# Shaping a helical minibinder against a DUF3168 protein

A lone tryptophan stands out in this site on a DUF3168 domain-containing protein from Bacteroidota. Built mostly from loops, the site also offers leucines, a tyrosine and a pair of neighbouring aspartates.

Target sequence: MKDIISNIQHIIATNSNIKYVDEDWGQLDDYSPNFPVQWPCCLIDITGGQFSNIGMDRSAKPQNRQEGDLAITLRVANLRLTNTSALAPIRQKDHVRSLHPLIEEIHQLIHGTSPVENGGKLMRSAFRRIRRDDGVQEYQIMYTMGVHNV

Starting binder, 93 residues: SNLEKVKQQVTEDVKKSFARIRQTIAGGGLTYEENALYSQQMVDRLKLKAEEKMKAAGLSKKEQEEVRKLLKEKEKEPLKKLKKLLEEVKKNQ

A model of the two together, with the target as the first chain:
Amino acid sequence: MKDIISNIQHIIATNSNIKYVDEDWGQLDDYSPNFPVQWPCCLIDITGGQFSNIGMDRSAKPQNRQEGDLAITLRVANLRLTNTSALAPIRQKDHVRSLHPLIEEIHQLIHGTSPVENGGKLMRSAFRRIRRDDGVQEYQIMYTMGVHNV
Amino acid sequence: SNLEKVKQQVTEDVKKSFARIRQTIAGGGLTYEENALYSQQMVDRLKLKAEEKMKAAGLSKKEQEEVRKLLKEKEKEPLKKLKKLLEEVKKNQ
Repeated sequence: MKDIISNIQHIIATNSNIKYVDEDWGQLDDYSPNFPVQWPCCLIDITGGQFSNIGMDRSAKPQNRQEGDLAITLRVANLRLTNTSALAPIRQKDHVRSLHPLIEEIHQLIHGTSPVENGGKLMRSAFRRIRRDDGVQEYQIMYTMGVHNV
Repeated sequence: SNLEKVKQQVTEDVKKSFARIRQTIAGGGLTYEENALYSQQMVDRLKLKAEEKMKAAGLSKKEQEEVRKLLKEKEKEPLKKLKKLLEEVKKNQ
């Protein structure tokens, strides 16, 4: 599971316009200088999973291996700067770099790809806007992927 | 009371707003001007949040003035620290 997050992090960080890509440690919710972020950002979490047994094999590691589906959530966020009089080009760039182009960029990079050798393909299952009162805009993008022989 | 409830909410809003400002500056990647703009937007929003909460709670004019005084009091030290932090950003830019 650690390799899943780090591989998705690597792909997005090296191939997108996202300035900060990391595992989600609460950086957007705990408001701490110990969790510094850059904008725009993408935070990655494995938010759930369902598993069933494949069969009985006591020689396997772990014994009685399983298969399942993981839920992977991406939080894509940026500052909302609303008053940039002398800095109008910056505000226009931030508007152009609103979350939708970034979400599409991420989707083109990871949808239909497998982040690990023995894993299924990432498939987007949903997205939603998260309304915030701290000057940050956020979308959550949900992906699923199958895992086998775990 | 409604007044005490609003006072607690305003105090928490100040704490959260300045914590987010500090987190954003600590992350880097923004110019002095961008950090200053975001910070000012957050500070201005504190006043709007307080006005909205006073209106929703049905506070009297005297109670509203008490909340406005509390807001100024609570933001005093965080604003001083913010000014110093922004000057540090400017010097390192």

Each variant was made from the running best, initially this binder, and compared with it. All structures and binding effects here were model predictions, and experiments might show something different.

## 1. L85I

L85I, in binder helix 3, left predicted binding about the same. Neither side chain made steady contact with the target. Binder Arg45 came near the like-charged target Arg80, at no evident cost. The change was not kept.

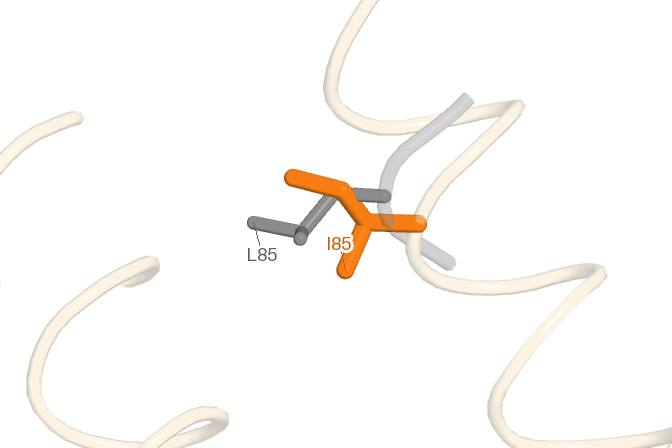
L85I, with the old side chain gray and the new one orange; target residues, blue in close-ups, are too distant to appear. Here and below, any dashes link polar atoms that lie close in one sampled model; the text counts only contacts that most of the models share.

## 2. R20K and R22Y

R20K and R22Y, in helix 1, were predicted to destabilize the complex. Like arginine, binder Lys20 formed a salt bridge with target Asp134 and a hydrogen bond to the backbone of target Leu28, but some of its packing shifted from Leu28 to target Trp39 and Asp134. Binder Tyr22 lost arginine's glancing contact with target Pro33. Either change could have been responsible, and both were dropped.

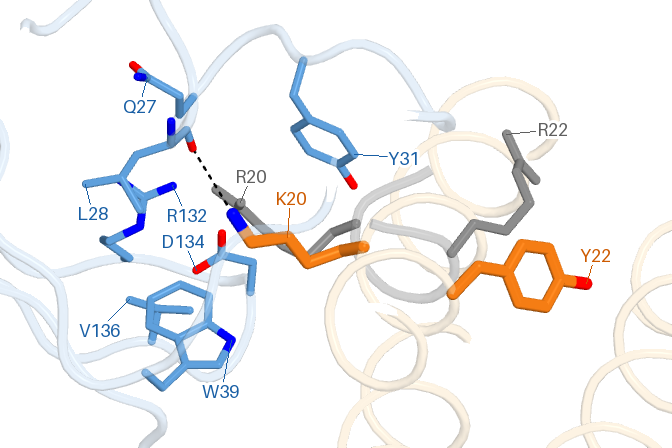
R20K and R22Y with target residues including Leu28, Tyr31, Trp39 and Asp134.

## 3. M42R and A56K

The predicted effect of M42R and A56K, in helix 2, was neutral. Binder Arg42 lay against target Asp134 as methionine had, forming no salt bridge despite their opposite charges. Binder position 56 had no lasting target contact either way. Neither change was retained.

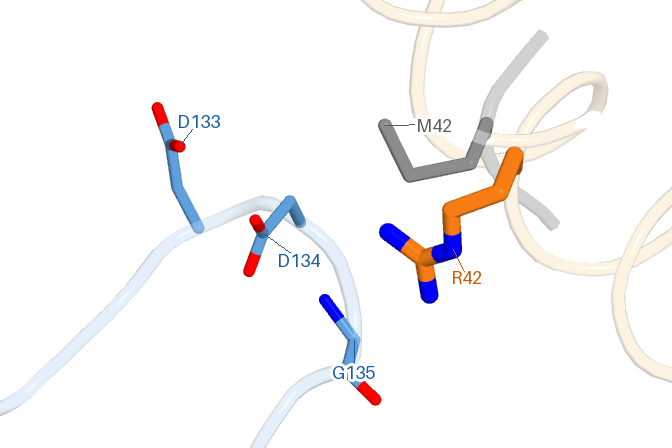
M42R beside target Asp133, Asp134 and Gly135.

## 4. R20W and T24F

R20W and T24F, in helix 1, gave a far poorer predicted binder. Binder Arg20 had linked target Leu28, Tyr31 and Asp134, while binder Thr24 had grazed target Val37, Trp39 and Leu79. The variant could not be placed reliably on the target, so its contacts were unknown. Two bulky rings may have crowded the site while removing a salt bridge. Both were discarded.

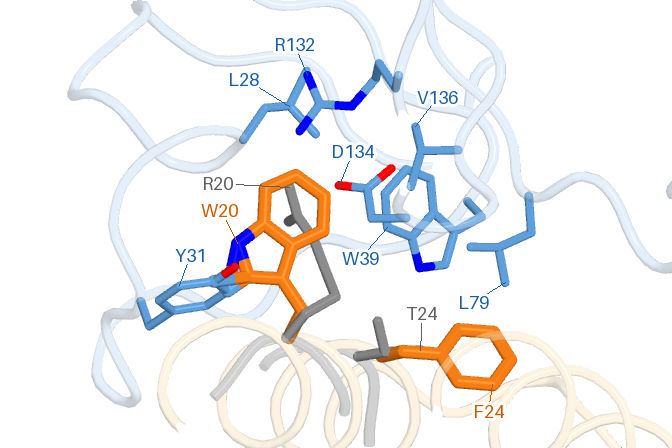
R20W and T24F with target residues including Tyr31, Trp39, Leu79 and Asp134.

## 5. K49R

With K49R in helix 2, the modelled interface deteriorated. Arginine preserved the packing and salt bridge with target Asp133 but lost the hydrogen bond to its backbone. Lysine's compact amino group may have fitted this loop better than a broad, flat guanidinium group. The binder kept Lys49.

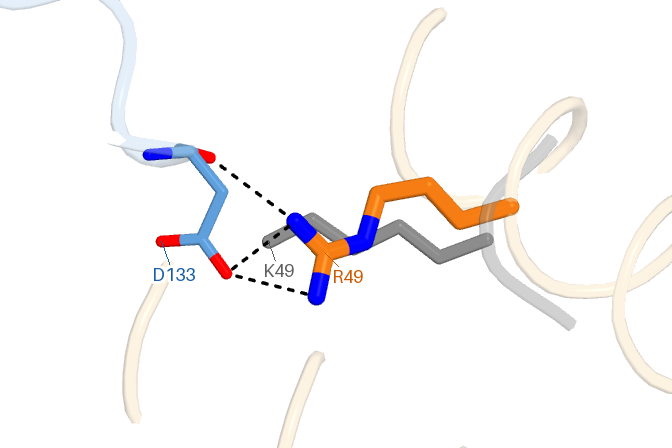
K49R beside target Asp133.

## 6. Y38H and Q41L

Y38H and Q41L, in helix 2, made little predicted difference. Binder His38 still touched target Leu79 and Leu81 but lost tyrosine's contact with target Gly135 and its hydrogen bond to the target Asp134 backbone. Binder Leu41 stayed against Leu81 and also reached target Thr82. Gains and losses may have cancelled, and the running best stood.

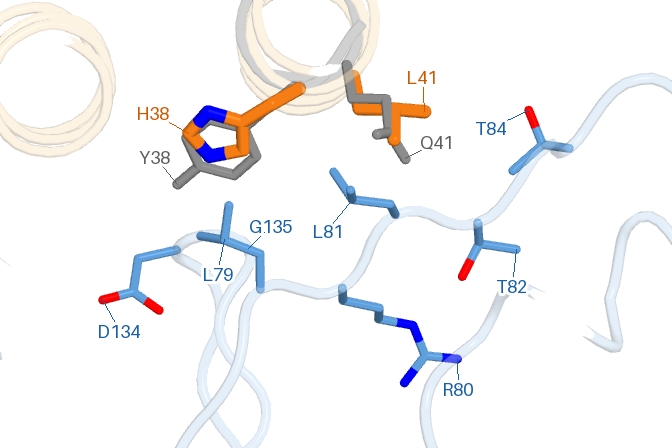
Y38H and Q41L with target residues including Leu79, Leu81, Thr82 and Asp134.

## 7. Y38F

Y38F, in helix 2, was predicted to stabilize the complex. The ring still rested against target Leu79, Leu81 and Gly135, although the hydrogen bond to the target Asp134 backbone disappeared. Burying a hydroxyl beside leucines strips it of water, and that bond may not have repaid the cost. Elsewhere, binder Lys16 took over from Lys49 in the salt bridge to target Asp133. This variant became the running best.

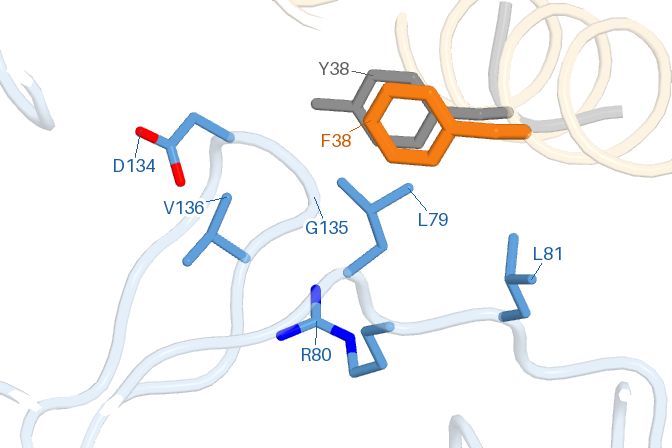
Y38F with target residues including Leu79, Leu81, Asp134 and Gly135.

## 8. T24V

The predicted effect of T24V, in helix 1, was positive. In the running best, binder Thr24 had formed a hydrogen bond with target Trp39, whereas valine nestled against target Trp39 and Leu79. Swapping a hydroxyl for a methyl preserves size and branching, so the gain probably came from a better match to these largely nonpolar neighbours. The salt bridge from binder Lys49 to target Asp133 also returned. T24V was carried forward with Y38F.

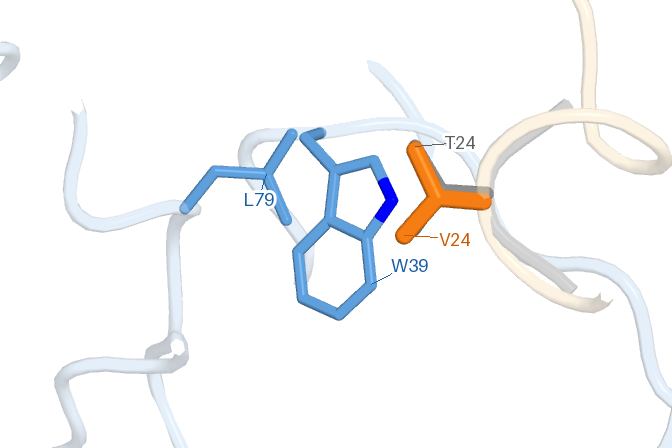
T24V beside target Trp39 and Leu79.

## 9. V24I and F38Y

A variant carrying V24I and F38Y was expected to be a weaker binder. Binder Ile24 met target Trp39 and Leu79 as valine had, and binder Tyr38 regained its bond to the target Asp134 backbone. Binder Arg20 lost contact with target Val136. Variant 7 made the restored hydroxyl a plausible cause, though isoleucine's extra carbon could also have contributed. Neither change was kept.

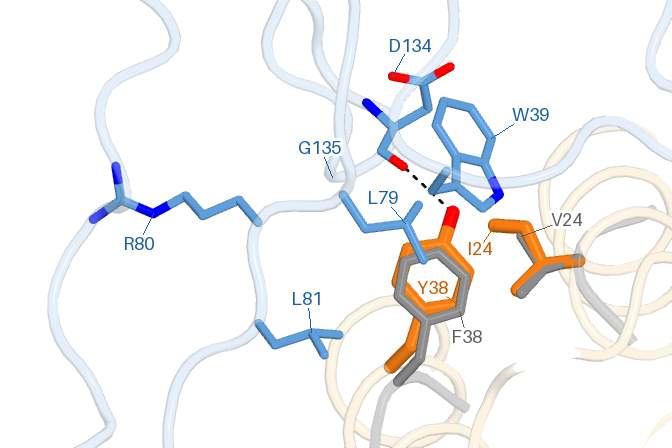
V24I and F38Y with target residues including Trp39, Leu79, Leu81 and Asp134.

## 10. V24L and A26V

With V24L and A26V in helix 1, the modelled interface deteriorated sharply. Binder Leu24 still reached target Trp39 and Leu79, but binder Val26 lost alanine's contact with target Pro33. Binder Gln23 exchanged its hydrogen bond to the target backbone at Gln27 for one at Asp30. The larger side chains may have shifted how the helix sat, though their effects could not be separated. Both were dropped.

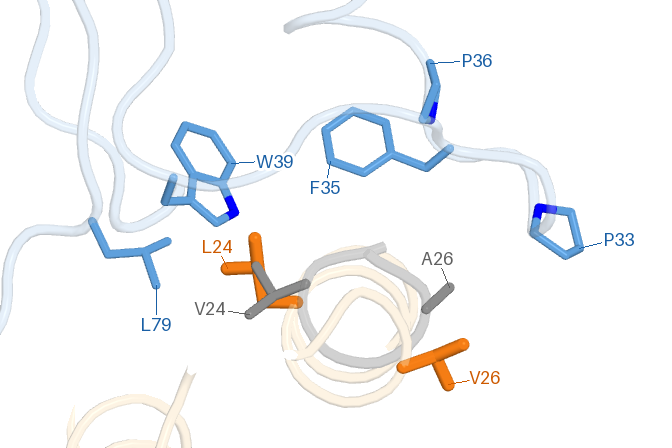
V24L and A26V with target residues including Pro33, Phe35, Trp39 and Leu79.

## 11. A19N

A19N, in helix 1, gave a comparable predicted binder. Asparagine leaned on target Tyr31 as alanine had, and its amide found no hydrogen-bonding partner on the target. The running best stayed as it was.

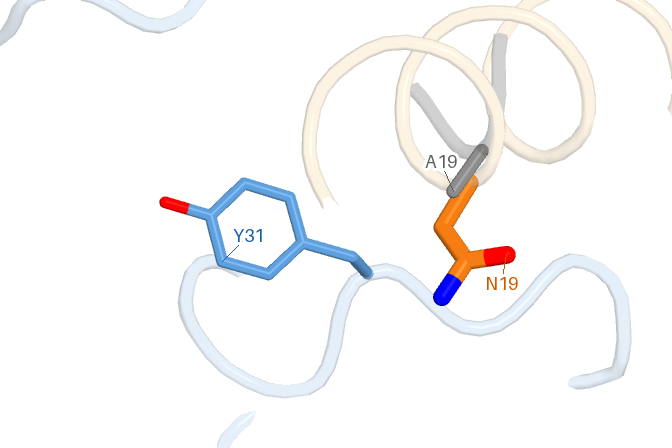
A19N beside target Tyr31.

## 12. A57G

A57G, in helix 2, was predicted neither to stabilize nor to destabilize the complex. Glycine tends to loosen helices, but neither residue engaged the target steadily, which may explain the tolerance. The binder kept Ala57.

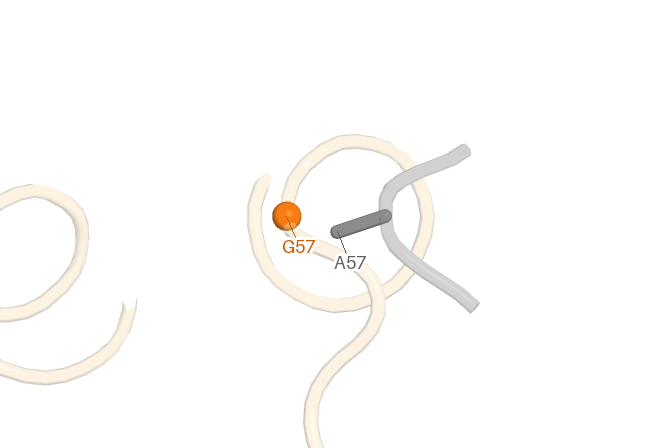
A57G, with no target residue near enough to be shown.

## 13. A19N and M42R

When A19N in helix 1 was paired with M42R in helix 2, the modelled interface improved. Binder Asn19 kept the packing against target Tyr31 and now also formed a hydrogen bond to its backbone. Binder Arg42 extended methionine's contact with target Asp134 to Gly135. Neither change had helped before, although M42R had been tried with A56K on an earlier design. The two may have settled the helices into place together, and both entered the running best.

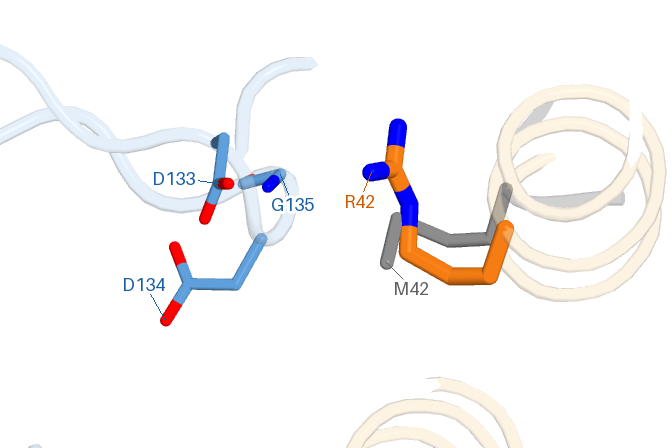
M42R with target Asp133, Asp134 and Gly135.

## 14. R20L

R20L, in helix 1, had a negative predicted effect. Leucine touched target Tyr31 and Asp134 but could supply neither the salt bridge to Asp134 nor the hydrogen bond to the target Leu28 backbone. Those losses apparently outweighed any relief from removing a positive charge near target Arg132. The binder kept Arg20.

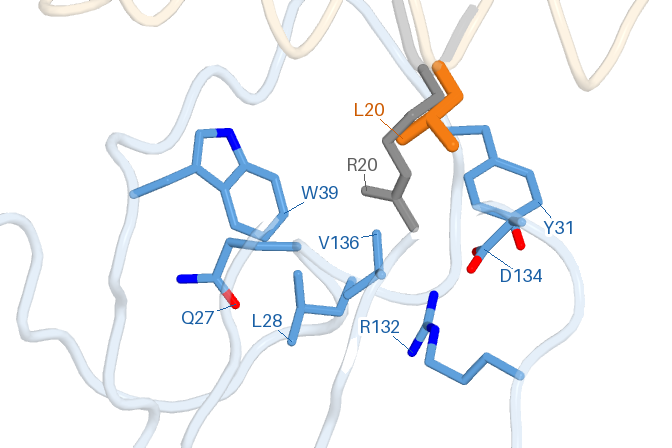
R20L with target residues including Leu28, Tyr31, Arg132 and Asp134.

## 15. S39A

S39A, in helix 2, left predicted binding essentially unchanged. Neither side chain held a steady target contact, and added packing between binder Arg20 and target Leu28 brought no clear benefit. The change was not retained.

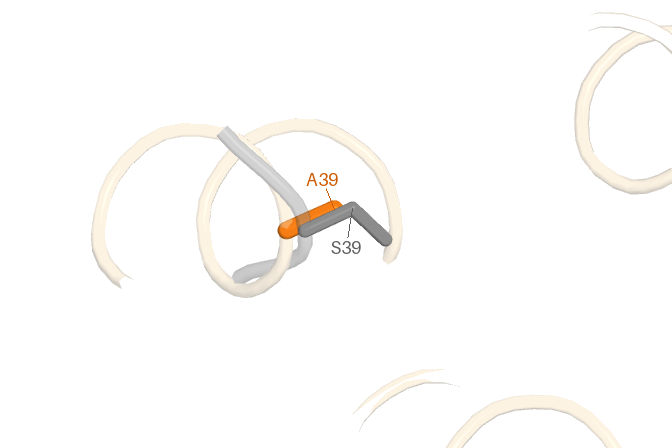
S39A, with no target residue close enough to appear.

## What the target wants from a binder

The overall best was variant 13, which carried A19N, T24V, Y38F and M42R. It was a far better predicted binder than the starting design, and its interface was modelled with confidence.

Final binder: SNLEKVKQQVTEDVKKSFNRIRQVIAGGGLTYEENALFSQQRVDRLKLKAEEKMKAAGLSKKEQEEVRKLLKEKEKEPLKKLKKLLEEVKKNQ

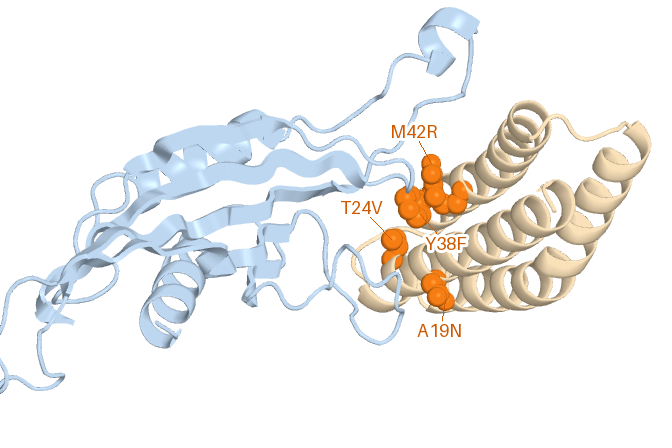
The final complex, with the target pale blue, the binder pale orange and the side chains that differ from the start as orange spheres.

The predictions favored nonpolar side chains at two binder positions: a compact valine at 24 against target Trp39 and Leu79, and phenylalanine at 38 against target Leu79, Leu81 and Gly135. Hydroxyl-bearing counterparts fared worse at both, despite making hydrogen bonds. Variants with larger residues at 24 were also disfavored, although each carried a second change.

At the target's acidic loop, the predictions favored positive side chains that also bonded to the target backbone, with binder Arg20 pairing with Asp134 and binder Lys49 with Asp133. They argued against leucine at 20 and even against the charge-preserving arginine at 49. Binder Asn19, on target Tyr31, and binder Arg42, on target Asp134 and Gly135, were favored as a pair. Binder Gln23 supplied further hydrogen bonds to the target backbone but was never varied, while single changes outside the contact surface offered no predicted gain.